# Recognition of a helix-and-loop surface on L-rhamnose mutarotase

This site on Streptomyces L-rhamnose mutarotase posed a problem of mixed chemistry. Its helices and loops placed nonpolar side chains beside carboxylates and exposed backbone, so a binder had to cover greasy surface without leaving polar groups deprived of partners.

Target sequence: MRDFAFTLPIPDERVQELRDLLTEVRRPERISGLARRARHAGYHRERMFVQTGESGSFLIVYLEFDEDTDPLEFQKRLMSYQDEWTAWWDPQYTSFFQGDLAPHAELLFAWDHDE

Starting minibinder, 94 residues: SRGWLRPALRTTLSVIERQAEQARAAGRTTKAEDRERLAEAFADAMEEVMDLYDRGEYEEAIAALEDFLDENPDASLLVPMLTWRAIGIVRAGQ

Backbone model:
Amino acid sequence: MRDFAFTLPIPDERVQELRDLLTEVRRPERISGLARRARHAGYHRERMFVQTGESGSFLIVYLEFDEDTDPLEFQKRLMSYQDEWTAWWDPQYTSFFQGDLAPHAELLFAWDHDE
Amino acid sequence: SRGWLRPALRTTLSVIERQAEQARAAGRTTKAEDRERLAEAFADAMEEVMDLYDRGEYEEAIAALEDFLDENPDASLLVPMLTWRAIGIVRAGQ
Repeated sequence: MRDFAFTLPIPDERVQELRDLLTEVRRPERISGLARRARHAGYHRERMFVQTGESGSFLIVYLEFDEDTDPLEFQKRLMSYQDEWTAWWDPQYTSFFQGDLAPHAELLFAWDHDE
Repeated sequence: SRGWLRPALRTTLSVIERQAEQARAAGRTTKAEDRERLAEAFADAMEEVMDLYDRGEYEEAIAALEDFLDENPDASLLVPMLTWRAIGIVRAGQ
């Protein structure tokens, strides 16, 4: 399985804080750390969305794993990796965790324009 | 590095406590009781881990966290995620 997705409930009052964090991560000096961690953990594409509605706010995360990435080892590799970037990122990102998330979203359909 | 472990473990405990609160608010009593038991188990593991880590017994601290995961194989993604972060912090302290 190549595609991995999940949702995370986000406190409504903290959505702007999350946007600001992700804006910071896009800066050249920050994005290289994300890329380094992604190479270690075995993924090469990430998309993060926030959805806001009457039922609350949710972060939606999509990852595309490298061909040979073992999903069972992915979580271990990702979260156990420690460097200056994760020391900056992890405390801020994990501060948004306030509940449970689905272990894995089932991919039902995929289509690429240029195949 | 040395100062990161306790906050990371505290974050894990806080997530489990929030899961219990959310389950109770939703009227899911069995789930809430399960999460409360998990929170107590993690709090005990956290005390043991901090004691081991402060004494420089890093392999033992990692084993205690791995034992917690093995003893509590539920479907929650966040708890194992955060526990593996804590394991990584202990390893970096070696």

All structures and binding outcomes described here were computed, and none was measured.

In the starting model, binder helix 4 laid L78, M81, L82 and W84 against the target, while its R85 formed a salt bridge with target D90. Helix 1 reached from target A87 to the loop spanning target F97 to L101. Every mutation was made in the binder, and each design was compared with the template, the best design up to that point.

## The helical face and the neighbouring loop

With Q19→Y + L78→H + L82→M + R85→M, predicted affinity fell far below that of the starting template. The two leucines had covered target F97, Q19 had rested on target G99 and D100, and R85 had paired with target D90. Losing nonpolar cover and an ion pair was plausibly costly, but no reliable pose emerged to distinguish the causes.

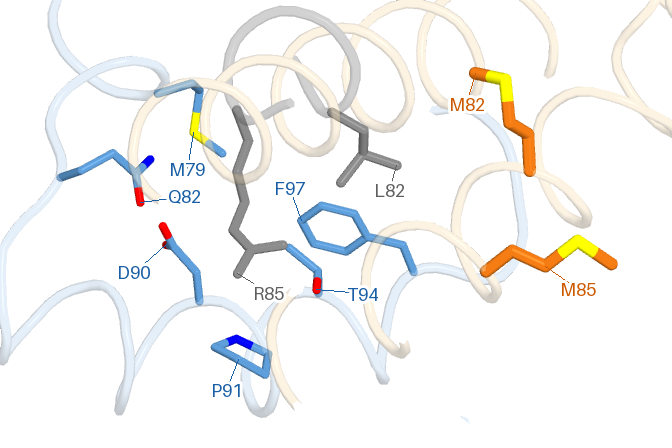
R85→M and L82→M laid onto the earlier pose, with old side chains gray, new ones orange, and target M79, Q82, D90, P91, T94 and F97 blue. In every panel, a dashed line is a polar contact in that particular model; a bond that most other predictions lack is treated as absent in the text.

Relative to the template, R18→T + A45→L made a better predicted binder. Threonine lay against target Q98 and G99, where arginine had met only Q98. Position 45, in binder helix 2, made no lasting target contact before or after. The contributions were not separated, and both mutations entered the template.

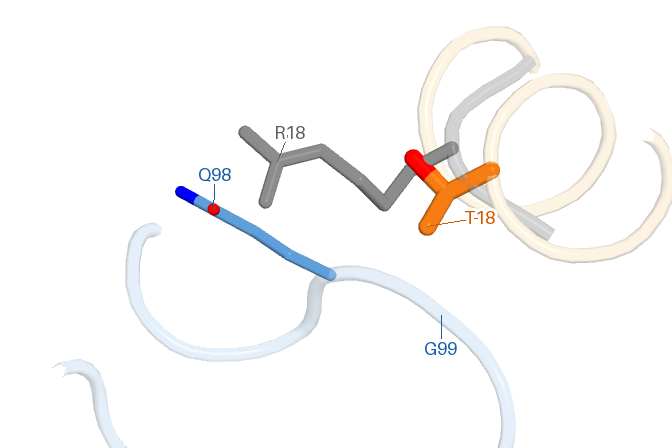
R18→T beside target Q98 and G99.

E17→K + A23→K produced looser modelled binding than the template. K17 stayed clear of the target, while K23 formed a salt bridge with target D100. However, binder K31 lost its own bridge to that aspartate, and binder M81 left target Q75 and F97. One ion pair had apparently replaced another while packing suffered.

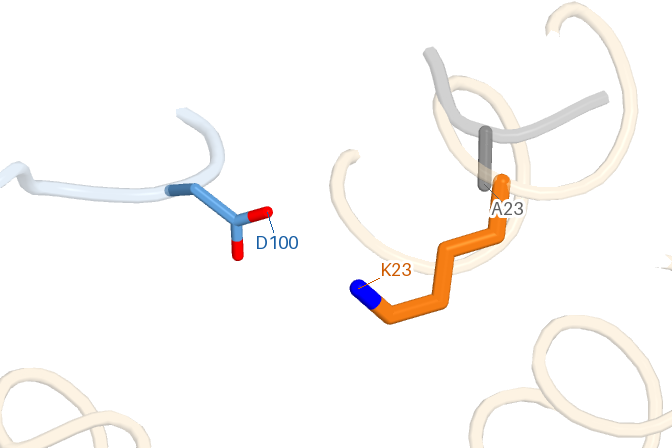
A23→K beside target D100.

According to the model, T18→R + P80→K greatly increased binding. The restored arginine donated hydrogen bonds to the backbone of target F97 and Q98, and binder W4 and W84 gained contacts, although the bridge from binder K31 disappeared. P80 had grazed target Q75, whereas K80 had no steady partner. Since the starting design already carried R18, removing proline may have helped by letting helix 4 settle differently. This design became the template.

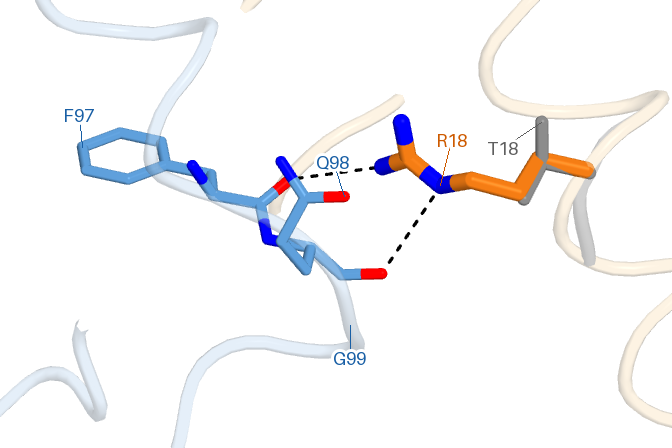
T18→R near target F97, Q98 and G99, with the old binder laid onto the new pose.

## Around the loop aspartate

Q19→F + Q22→K + S76→D + L82→E sharply lowered predicted affinity relative to the template. F19 gave up a hydrogen bond to target D100, K22 only brushed the loop, and E82 lost the leucine's contact with target T94. D76 brought a negative charge close to target D100, and repulsion may have contributed to the accompanying shift in pose.

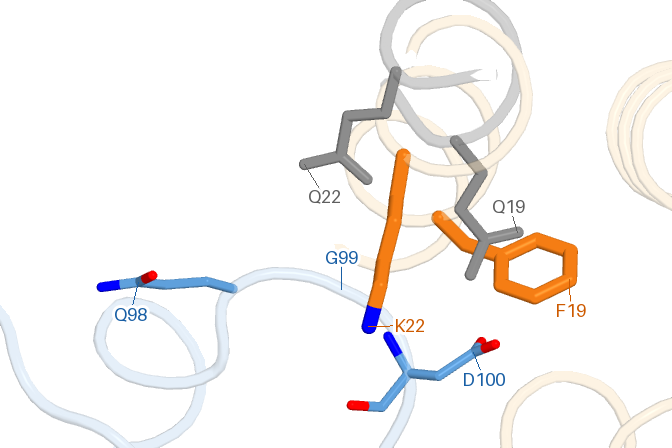
Q22→K and Q19→F beside target Q98, G99 and D100.

Against the same template, Q19→T + A23→K made a poorer predicted binder. The shorter threonine lost glutamine's hydrogen bond to target D100, and lysine found no partner in compensation. Binder R18 also lost its bond to target Q98, and binder L78 left target F97, suggesting a weaker hold on the loop.

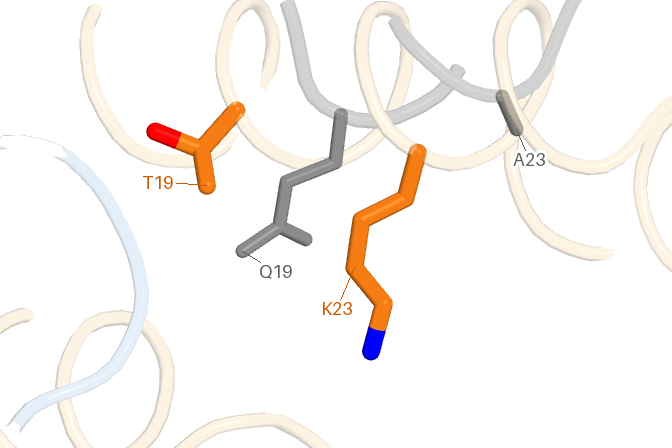
Q19→T and A23→K, with the old binder laid onto the new pose and no target residue near enough to draw.

P7→D + R10→E + Q19→T + A23→K produced tighter computed binding than the template, and all four were carried forward. T19 merely skimmed the loop, but binder K23 and R35 now both formed salt bridges with target D100. Only D7 and E10 distinguished this design from the preceding one, so that pair made the difference despite having no steady target contact. The effect was presumably indirect, perhaps through the charge or seating of helix 1.

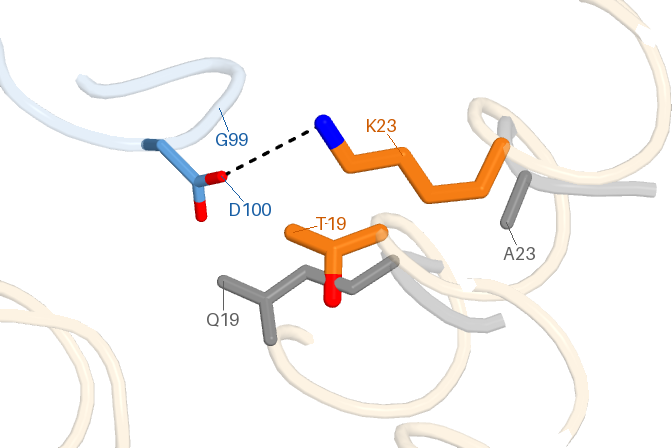
Q19→T and A23→K beside target G99 and D100.

In the model, K23→Q + S76→N + L77→E + L82→M decreased binding relative to the new template. N76 gained a hydrogen bond to target D100 and E77 one to target Q75, while position 82 lost its faint touch on target T94. The new bonds apparently did not repay the loss of the K23 salt bridge and the withdrawal of binder W84 from target L72 and Q75.

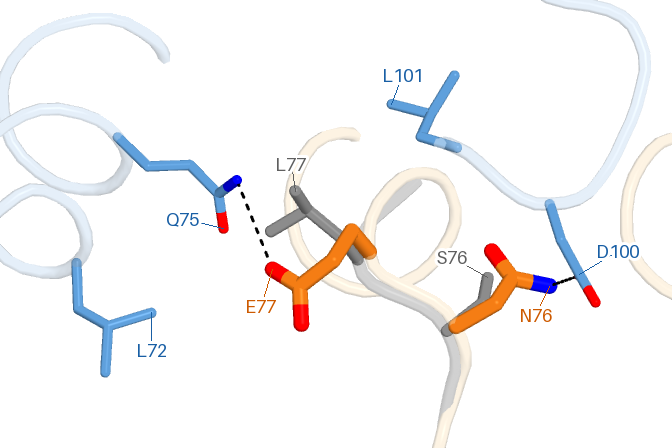
L77→E and S76→N among target L72, Q75, D100 and L101.

## The tryptophans and the nonpolar centre

With W4→R + T11→H + T19→Q + L78→T, predicted affinity dropped below the template's. Every new side chain formed hydrogen bonds: R4 to target Q82 and T86, H11 to the backbone of target T94, Q19 to target D100, and T78 to the loop backbone. Yet the packing of W4 against target D83, and of L78 against target F97 and L101, was gone. Surface hydrogen bonds compete with water and may have been worth less than the cover they replaced.

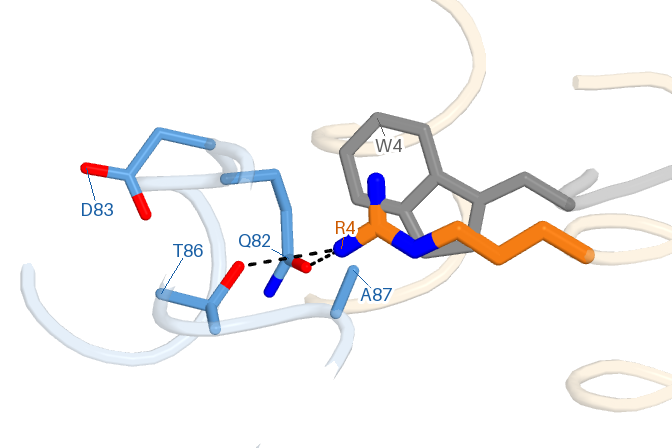
W4→R among target Q82, D83, T86 and A87.

Relative to the template, W84→D + I89→H made a far poorer predicted binder. W84 had spread across target L72, Q75 and K76, and I89 had rested on target Q82. A small carboxylate was unlikely to replace the broad indole face, although the mutant could not be placed with confidence.

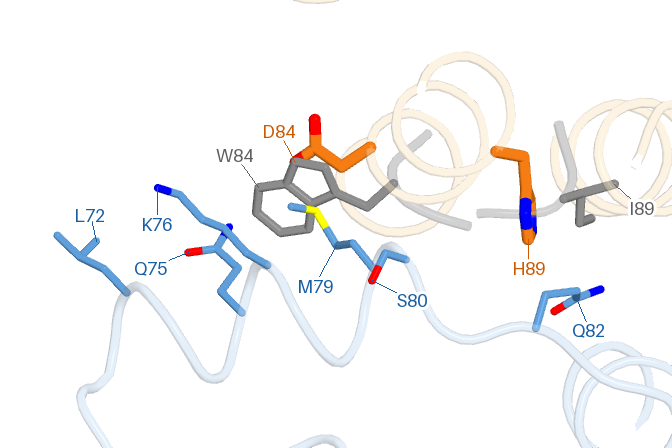
W84→D and I89→H with target L72, Q75, K76, M79, S80 and Q82.

W4→R + R18→E + K23→Y + L78→V gave looser modelled binding than the template. V78 preserved contact with target F97 and L101, but R4 lacked tryptophan's contact with target D83. E18 could not donate arginine's hydrogen bond to the target F97 backbone, and Y23 exchanged the salt bridge to target D100 for a hydrogen bond and packing. Any of these changes could have contributed.

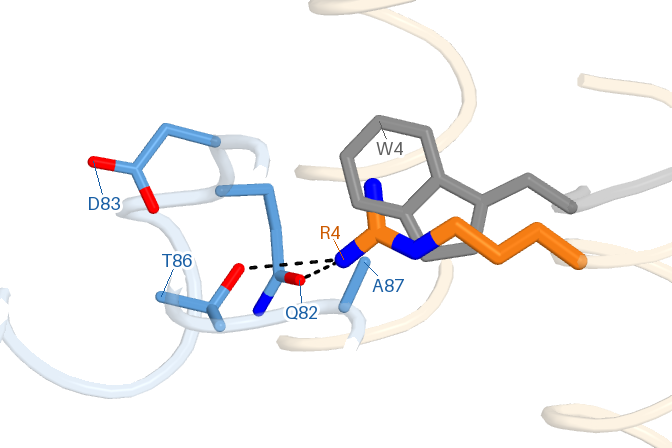
W4→R beside target Q82, D83, T86 and A87.

According to the model, W84→Q + G88→T greatly decreased binding, leaving no dependable pose. The indole was again removed from target L72, Q75 and K76, this time for a neutral side chain. Threonine also added bulk where glycine had lightly approached target S80 and Q82, so crowding was another possible cause.

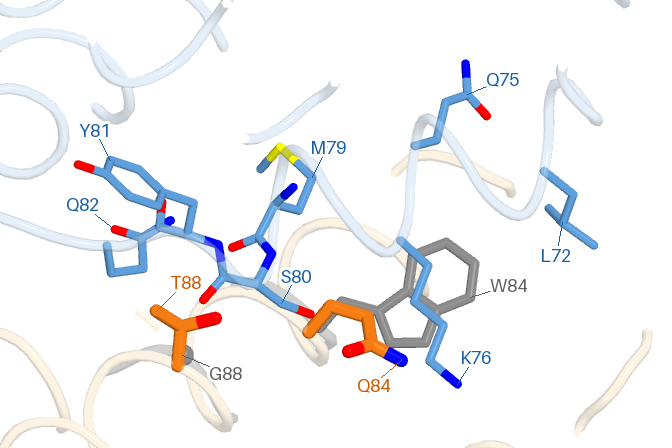
W84→Q and G88→T laid onto the earlier pose, with target L72, Q75, K76, M79, S80, Y81 and Q82.

R18→K + L78→F + I89→K + R91→H left predicted affinity far below the template's. K18 kept the bond to target F97, F78 added contact with target D100, and K89 bridged to target D90, while H91 lost a glancing touch on target S80. Elsewhere, binder K23 lost its salt bridge and binder W4 left target Q82 and D83. Local gains may thus have disturbed both ends of the interface, though the contacts hardly explained so large a fall.

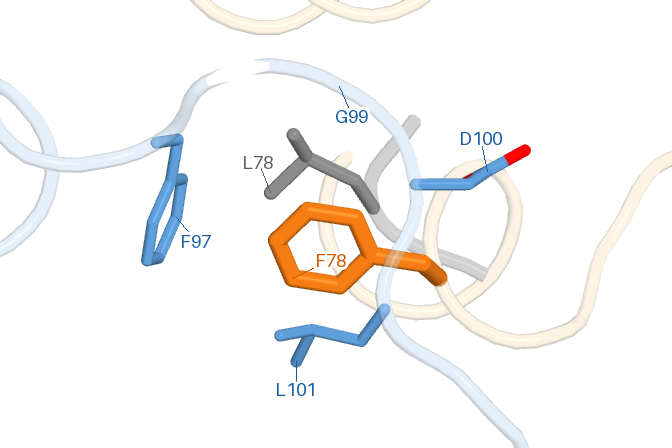
L78→F among target F97, G99, D100 and L101.

## Along helix 4 and the interface rim

Compared with the template, K23→F + R85→E made a much poorer predicted binder. K23 had paired with target D100, while R85 had paired with target D90 and lain along target M79 and Q82. Both cations were removed, and glutamate would probably have faced a like charge in the old arrangement. No trustworthy pose was available to confirm this.

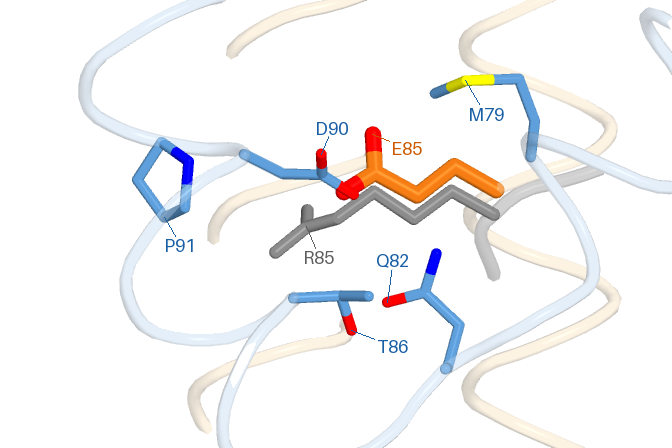
R85→E with target M79, Q82, T86, D90 and P91.

W4→H + M81→V produced much looser computed binding than the template, with an uncertain pose. W4 had covered target Q82, D83 and A87, and M81 had reached target Q75 and M79. Both replacements were smaller and may have left two separate patches underpacked.

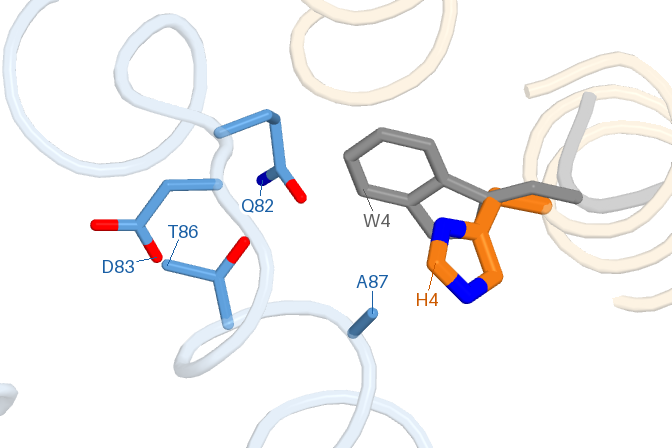
W4→H laid onto the earlier pose, with target Q82, D83, T86 and A87.

In the model, R18→I + L78→E decreased binding. Isoleucine lost the hydrogen bond to target F97. Glutamate kept leucine's neighbours and bonded to the backbone of target G99 and D100, but its charge sat near the carboxylate of that aspartate. Repulsion and the cost of shedding water may have outweighed the new bonds.

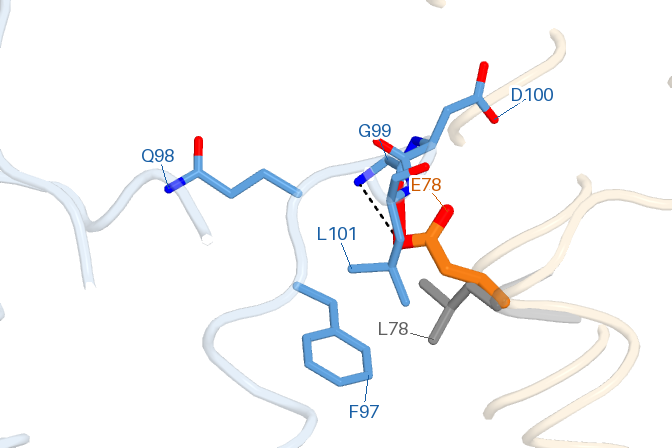
L78→E beside target F97, Q98, G99, D100 and L101.

With L77→F + R91→H, predicted affinity declined from the template's. F77 kept target Q75 but traded target L101 for P103, and H91 no longer grazed target S80. Binder L78, M81 and W84 each lost a packing partner, although M81 gained target F97. The larger ring seemed to unsettle its neighbours.

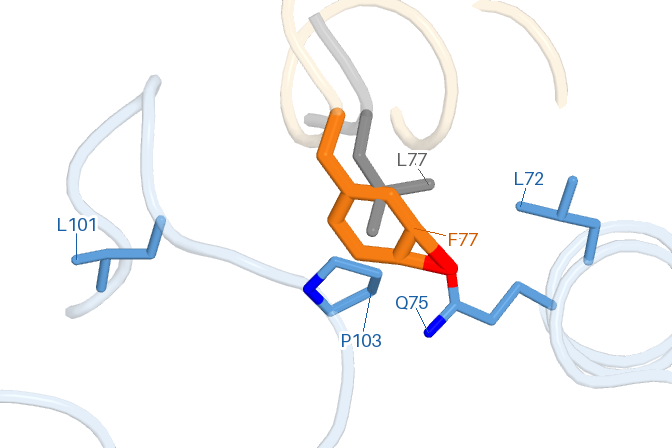
L77→F among target L72, Q75, L101 and P103.

Relative to the template, R18→K + R91→L made a roughly equivalent predicted binder, and the template was retained. Neither new residue touched the target steadily. The bond from R18 to target F97 and the light contact of R91 with target S80 therefore appeared dispensable in this setting.

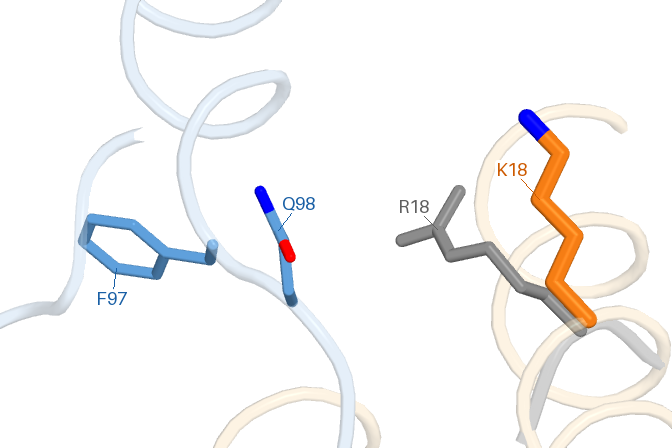
R18→K beside target F97 and Q98.

## The interface as a whole

The best design was the template established by P7→D + R10→E + Q19→T + A23→K, which also carried A45→L + P80→K. It was predicted to bind far better than the start, although K23 was the only one of its new side chains to make a firm target contact.

Final sequence: SRGWLRDALETTLSVIERTAEQKRAAGRTTKAEDRERLAEAFADLMEEVMDLYDRGEYEEAIAALEDFLDENPDASLLVKMLTWRAIGIVRAGQ

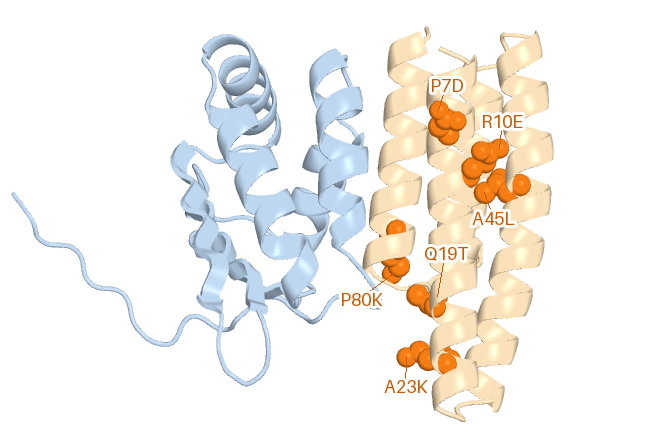
The final complex, with the target pale blue, the binder pale orange, and side chains differing from the start as orange spheres.

The predictions favored a nonpolar face on binder helix 4, with aliphatic L77 and L78 against target Q75, F97 and L101, flexible M81 against target Q75 and M79, and broad W84 across target L72, Q75 and K76. A second indole, binder W4, covered target Q82, D83 and A87. Around this packing they favored cations facing the acids: binder R85 at target D90, and binder K23 and R35 at target D100. Binder R18 and Q22 supplied hydrogen bonds to the loop backbone, although position 18 tolerated some change.

The predictions disfavored designs that replaced either tryptophan with a smaller polar residue, enlarged L77 or L78 to phenylalanine, or set acids near target D90 or D100. Because mutations always came in groups, these preferences remained inferences about individual positions. Across the designs, added hydrogen bonds repeatedly failed to improve predicted binding when existing packing or charge pairing was lost.